Reshaping a nanobody against a Pantoea HEAT repeat protein

We start with a nanobody of 126 residues, modelled against a mostly helical HEAT repeat domain-containing protein from Pantoea, or possibly just one domain of it. All the structures and binding effects here are computed, and none has been measured.

The target sequence is: MQNRVLEKLMLLAIDNAPEVRSAAATGFGEANVKSSRIIDALLQLTDDNSASVRAAAAIALGKLSKT

The starting nanobody is: QVQLVESGGGLVQAGGSLRLSCAVSGRTSSIASTGWFRQAPGKEREFVATIHSIFEIPLYADSVKGRFTISRDTAKNMVFLQMNSLKIEDTALYYCAVLLASGGGLSPDEKKYAYWGQGTQVTVSS

Co-folded model of the target and the binder:
């Protein structure tokens, strides 16, 4: 169900591999769920050590900020 | 920079309960998870429990599952470890530690934790 998908994306957003965290950030943006929790997670990912994770998080935040 | 202050340690009889607190201050927005490790005399430091700051997903060492509960209070930047059904083997110096967002997310690996408290002693007597 959609809740199970978001819960899985949350686990992937905290994976040890940066390519997995990047994909989770992209997935949050594509799912277009504008909860404060997902936004806070993406904001945290903009501090990630990996440039690809930071970039994916920034793009996802841009997508979620659209009305 | 993050600062950690543990409290709540002490002497307790086996079967008893104790609640540890970790006050977290400084740049808390960079923290991905906050956890507890412990070290008994003559032993290596071991993972106890950790919790993600946003998703509040906990991870426990097998040795404490069902007895210990980790939780957080976001308003006060506090992390708690409720320790029930304490055993003599739980005697150790308990450290609070933080894993920064730059280091990933949720992990039992102490090498990933960037900031550490000074520790609080828990002694379980028979």

Numbering runs sequentially along each chain, with no antibody scheme. The nanobody's CDR2 supplies most of the contact. Its F55 nestles among target M10, I14, F28 and A41 and makes a backbone hydrogen bond with R37. Binder I54 lies across target D40, A41 and Q44, while H52 meets I14 and I57 meets L11. In CDR1, I31 makes a backbone hydrogen bond with target Q44. In CDR3, A101 rests against Q44 and L106 against I14.

Each round makes substitutions in the best design so far, which we call the template, and is compared with it.

We begin with S102L in CDR3, which leaves predicted binding about the same. The serine only grazes target D47, D48 and N49, a polar stretch with little to offer leucine. The variant cannot be placed reliably, so its contacts are unknown, and we keep the template.

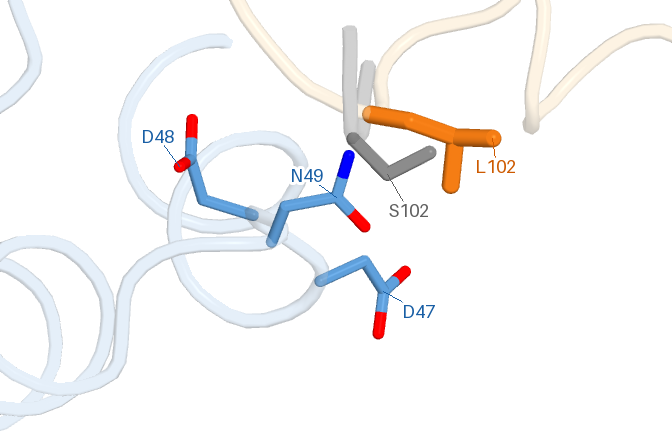
S102L is shown by target D47, D48 and N49, with the old side chain gray, the new one orange and target residues blue, as in all the close-ups. Only one of the repeated predictions is pictured each time, with dashes for its possible hydrogen bonds; the text goes by what most predictions agree on, which may be fewer bonds.

Round two tries S29N in CDR1, and the design is predicted to bind about as tightly as before. Serine brushes target Q44, and asparagine finds no lasting partner. With so little at stake here, the template stands.

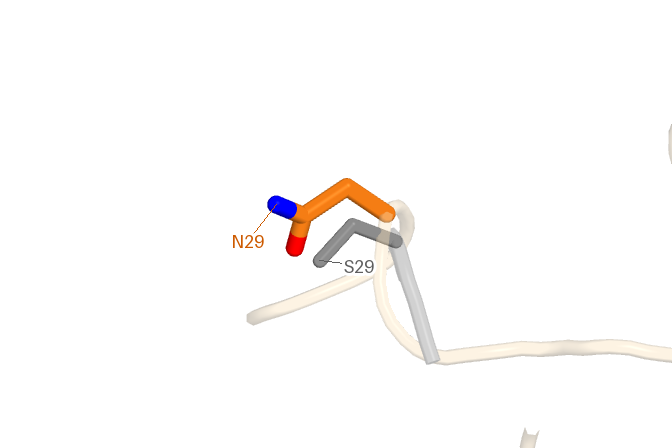
S29N is shown with no target residue near enough to draw.

With S29N+L106M, predicted binding again holds level. N29 still has no regular contact, and methionine takes over leucine's place against target I14. One hydrophobic side chain stands in for another, and neither substitution is kept.

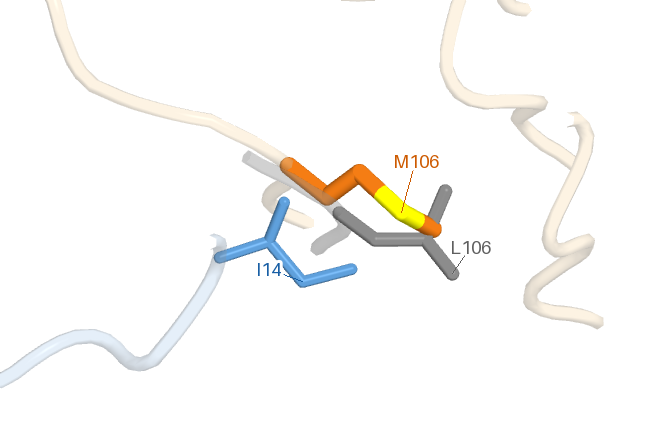
L106M is shown beside target I14.

Round four, A32T+S102N, is predicted to bind more tightly. In CDR1, T32 only skims target Q44, as alanine did. N102 goes from serine's faint contact to a backbone hydrogen bond with target N49. Elsewhere, binder S29 gains a backbone hydrogen bond with Q44, and the backbones of binder L106 and target I14 now bond to each other. The loops may be seating better, though we cannot divide the credit. Both substitutions enter the template.

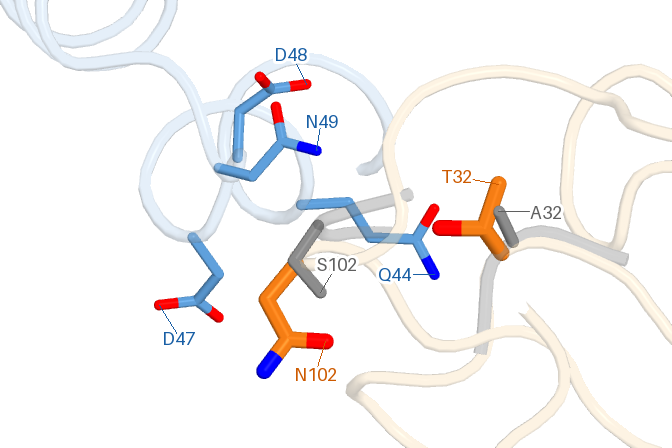
A32T and S102N are shown with target Q44, D47, D48 and N49.

Next comes F55Y in CDR2, predicted to bind far more weakly. Phenylalanine sits in the hydrophobic pocket formed by target M10, I14, F28 and A41, while the tyrosine variant has no dependable placement. Its added hydroxyl plausibly lacks room or a hydrogen-bonding partner there. We keep phenylalanine.

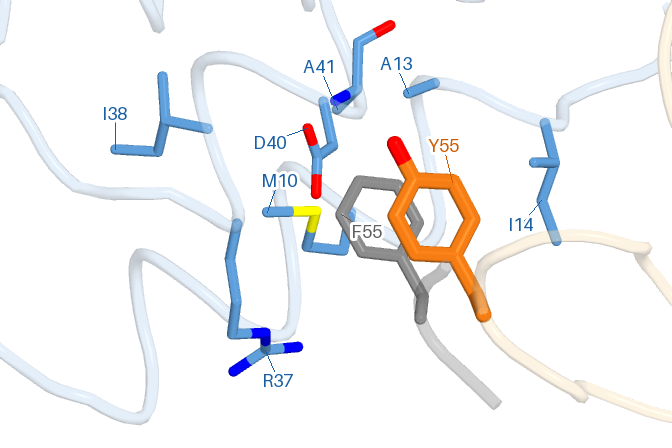
F55Y is shown among target M10, A13, I14, R37, I38, D40 and A41.

Round six makes L106M alone, and the prediction is for tighter binding. Both side chains lie against target I14, and both keep the bond between backbones, so the contacts do not explain the gain. Flexible methionine may fit better once that bond is present, which it was not in round three. M106 joins the template.

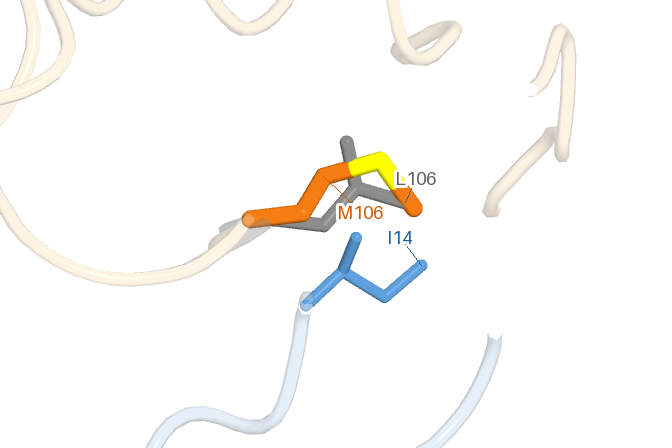
L106M is shown next to target I14.

I31V+F55L gives a design predicted to bind more weakly. V31 preserves the backbone hydrogen bond with target Q44. L55 touches target M10, R37 and A41 but gives up the ring's contacts with I14, F28 and I38. Binder S29 and A101 also lose hold of Q44. An underfilled pocket is a likely cause, although valine may contribute, and we drop both.

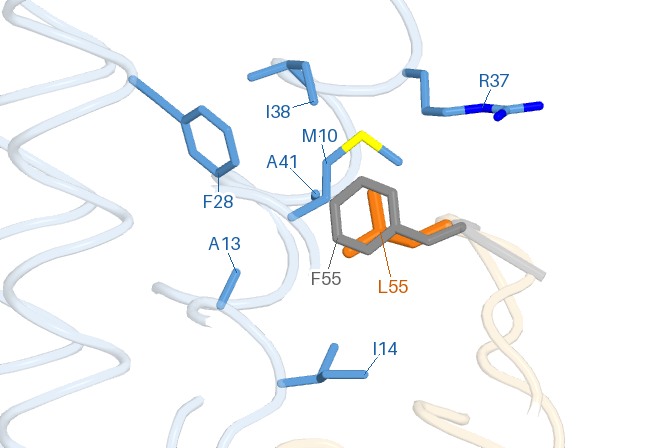
F55L is shown among target M10, A13, I14, F28, R37, I38 and A41.

For round eight, T32I+I54L, the model expects much weaker binding. T32 was only at the edge of target Q44, but I54 covered R37, D40, A41 and Q44. The variant's position is too uncertain to read new contacts. Moving the branch point at 54 could spoil a close fit, or the bulkier residue at 32 could crowd CDR1. The template stays.

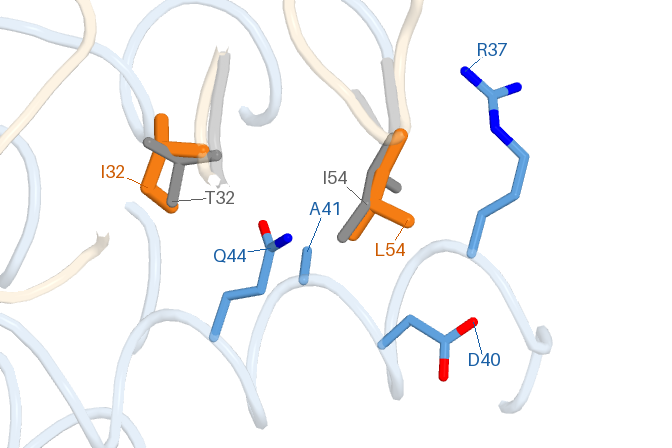
T32I and I54L are shown with target R37, D40, A41 and Q44.

G104W+M106L, both in CDR3, is predicted to bind far more weakly. Glycine lay just within reach of target R21, D48 and N49, and methionine held I14. No reliable arrangement emerges for the variant. Since earlier templates accommodated L106, suspicion falls mainly on tryptophan, which adds great bulk and removes glycine's backbone freedom. Neither is retained.

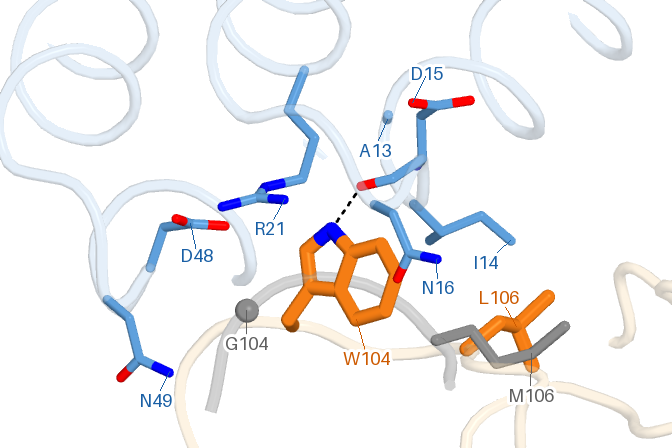
G104W and M106L are shown with target A13, I14, D15, N16, R21, D48 and N49.

Round ten brings S53L in CDR2, and this design is predicted to bind more tightly. Serine grazed target Q44, while leucine has no consistent contact with the target at all. Binder T32, however, now settles against Q44. The benefit may be indirect, with leucine helping to position the neighboring loop. We carry L53 forward.

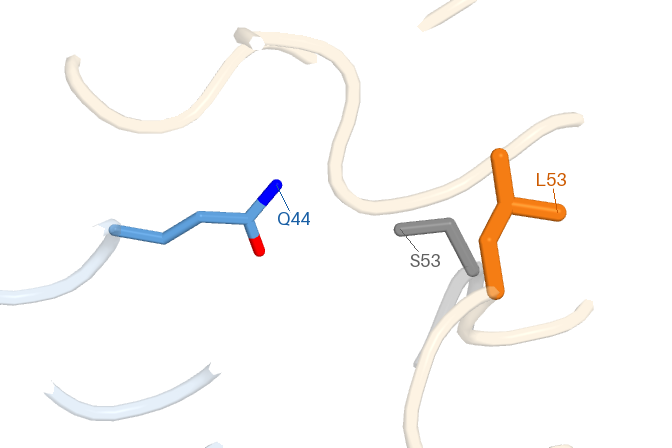
S53L is shown near target Q44.

S29N+G103A is predicted to bind more weakly. N29 keeps the backbone hydrogen bond with target Q44, and A103 loses glycine's slight touch on N49. Binder F55 picks up target A13, but M106 loses its backbone bond to I14. That loss may matter, though we cannot assign it to either substitution. The template is unchanged.

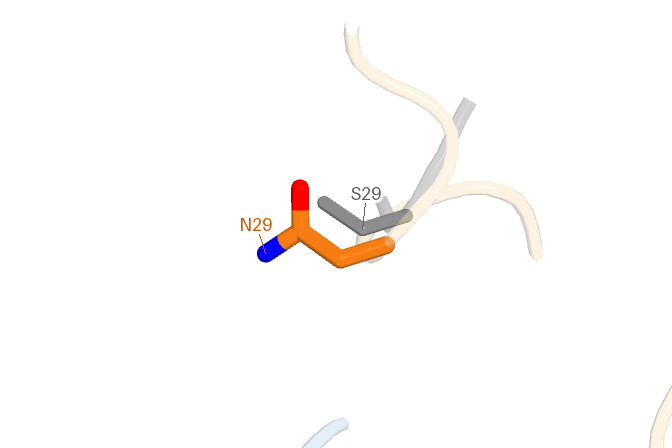
S29N is shown without target residues, as none lies close enough.

Round twelve pairs two CDR1 substitutions, S29N+S33D, and predicted binding becomes much weaker. N29 again keeps its bond with target Q44, and position 33 has no stable target contact as serine or aspartate. Binder T32 slips off Q44, but that hardly explains so large a drop. We set the pair aside.

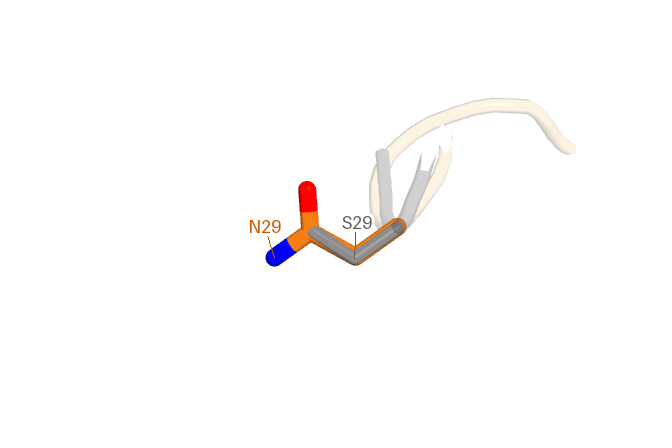
S29N is shown alone, with no target residue within drawing range.

With G103R+K112E in CDR3, the design is expected to bind more weakly. Arginine finds no partner where glycine brushed target N49. Glutamate loses the hydrogen bond that lysine made with target N16, and binder T32 leaves Q44. Reversing the charge at 112 may be costly, but the arginine could share responsibility. Both are discarded.

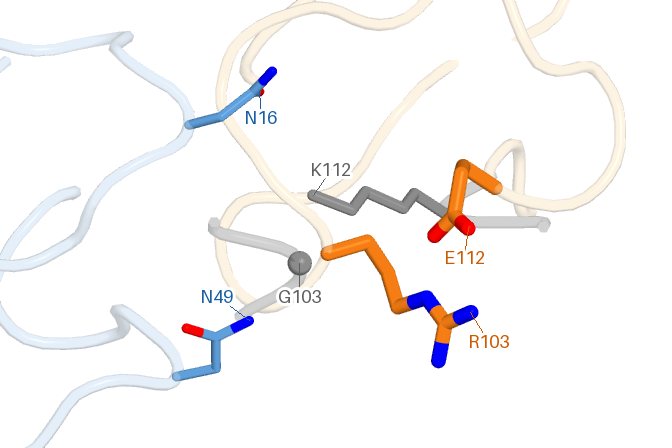
G103R and K112E are shown with target N16 and N49.

Round fourteen, N102Y+M106I, is also predicted to bind more weakly. In this template N102 only skirts target D47, D48 and N49, whereas tyrosine leans on N49 and makes a backbone hydrogen bond with it. I106 still touches target I14 but loses the bond between backbones, and binder T32 loses Q44. Isoleucine branches close to the backbone and may distort the loop, outweighing the added contact. We keep N102 and M106.

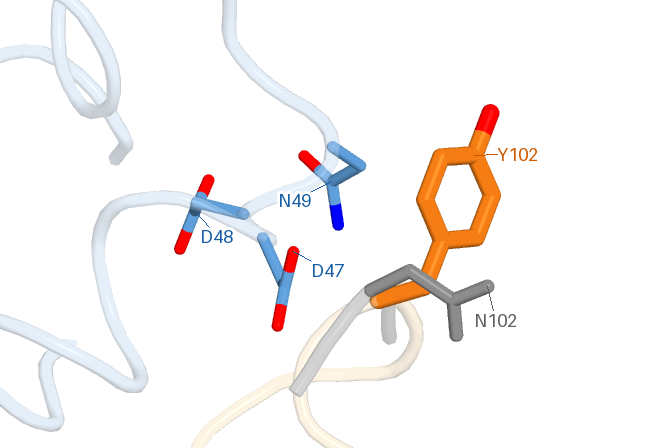
N102Y is shown by target D47, D48 and N49.

For S29T+F55E, the prediction is far weaker binding. The template has S29 bonded to target Q44 and F55 among M10, I14, F28 and A41, while the variant cannot be positioned with confidence. Burying a charge in that hydrophobic pocket is the likely problem, though threonine is not tested separately. Neither goes forward.

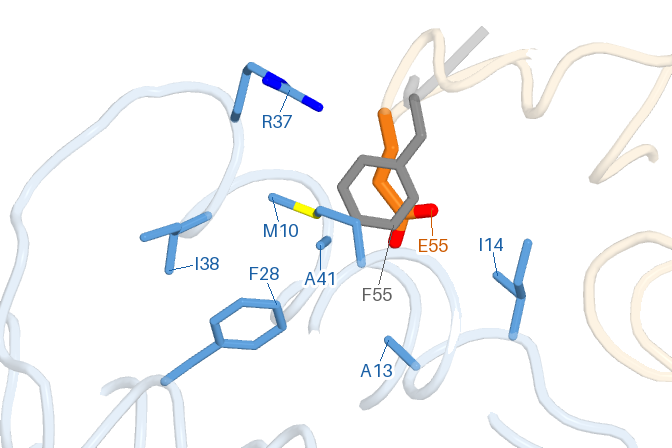
F55E is shown among target M10, A13, I14, F28, R37, I38 and A41.

Round sixteen tries F55W alone, and it too is predicted to bind much more weakly. Phenylalanine's contacts with target M10, I14, F28 and A41 give way to an uncertain placement. Tryptophan is aromatic and largely hydrophobic, so its size or shape is probably at fault. F55 remains.

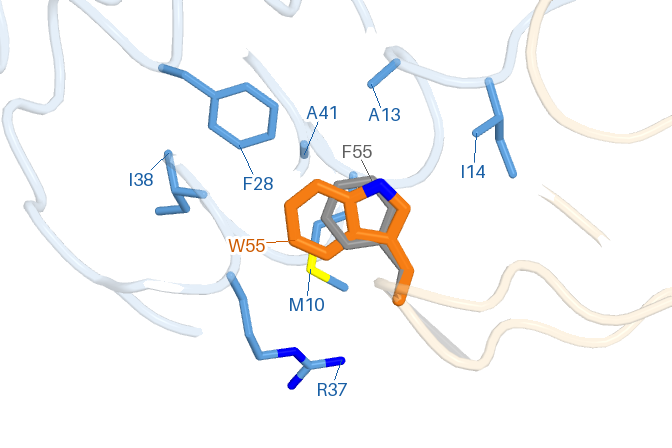
F55W is shown among target M10, A13, I14, F28, R37, I38 and A41.

S33D+G103A is predicted to bind more tightly. D33 stays clear of the target, and A103 brushes N49 as glycine did. The gains lie elsewhere: binder F55 reaches target A13, A101 reaches D47, and G104 makes a backbone hydrogen bond with R21. Subtle reshaping of the loops could account for this, and the pair enters the template.

Each of these substitutions fared poorly alongside S29N on the same template. That suggests N29 was the liability, although it was neutral in the starting design and the two may simply need each other.

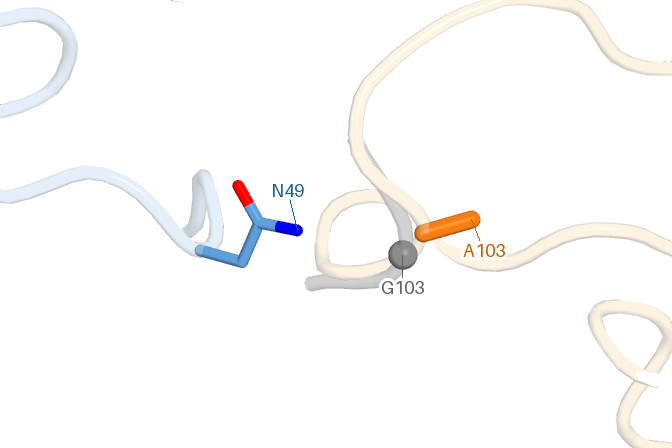
G103A is shown beside target N49.

Round eighteen makes I54V, with weaker binding predicted. Valine keeps target R37 and D40 and adds a backbone hydrogen bond with R37, but it no longer reaches A41 or Q44. Binder F55 also loses A13. Isoleucine's extra carbon seems to be needed to span this helix, so I54 stays.

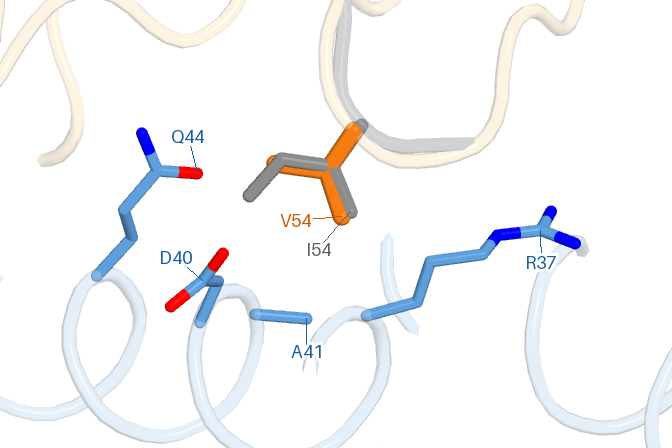
I54V is shown against target R37, D40, A41 and Q44.

S30M in CDR1 makes no clear difference to predicted binding. Serine grazed target Q44, while methionine extends to D47, and binder M106 gains a backbone hydrogen bond with N16. A hydrophobic chain may earn little against a charged residue at the rim. We leave it out.

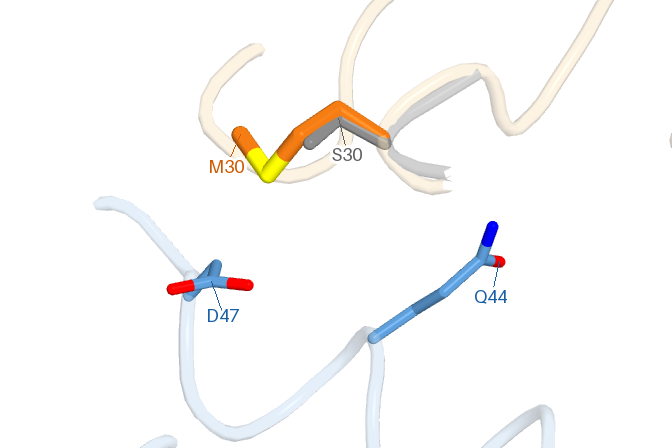
S30M is shown with target Q44 and D47.

The best design is therefore the template from round seventeen, carrying A32T+S33D+S53L+S102N+G103A+L106M. It is predicted to bind far more tightly than the starting nanobody, and its interface is modelled with confidence.

Its sequence is: QVQLVESGGGLVQAGGSLRLSCAVSGRTSSITDTGWFRQAPGKEREFVATIHLIFEIPLYADSVKGRFTISRDTAKNMVFLQMNSLKIEDTALYYCAVLLANAGGMSPDEKKYAYWGQGTQVTVSS

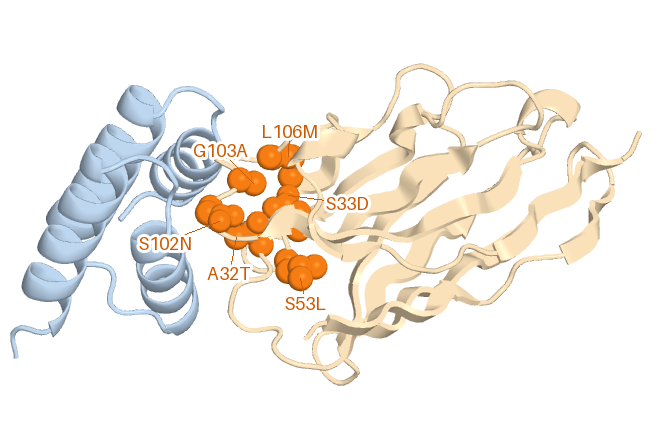
The whole final complex is shown with the target pale blue, the binder pale orange and the side chains that differ from the start as orange spheres.

So what does this target want? Above all, the predictions favor phenylalanine at binder position 55, filling the pocket of target M10, A13, I14, F28 and A41. Every design with a larger, smaller or charged residue there is predicted to bind more weakly. Beside it they favor isoleucine at 54, spanning target R37 to Q44. Binder H52 and I57, never varied, add to the cover over I14, and methionine at 106 is preferred against that same residue, with its backbone bond intact.

Around this core, the predictions favor modest side chains. Binder S29, I31, T32 and A101 gather on target Q44, and G104 bonds to R21. L53 and the pairs T32 with N102 and D33 with A103 appear to help largely by positioning the loops. On the less certain evidence of paired substitutions, avoid asparagine at 29, bulk at 103 or 104, and glutamate in place of K112. Extra contact with the polar rim at target D47 to N49 is no guarantee of tighter predicted binding, so protect the fit of the hydrophobic core first.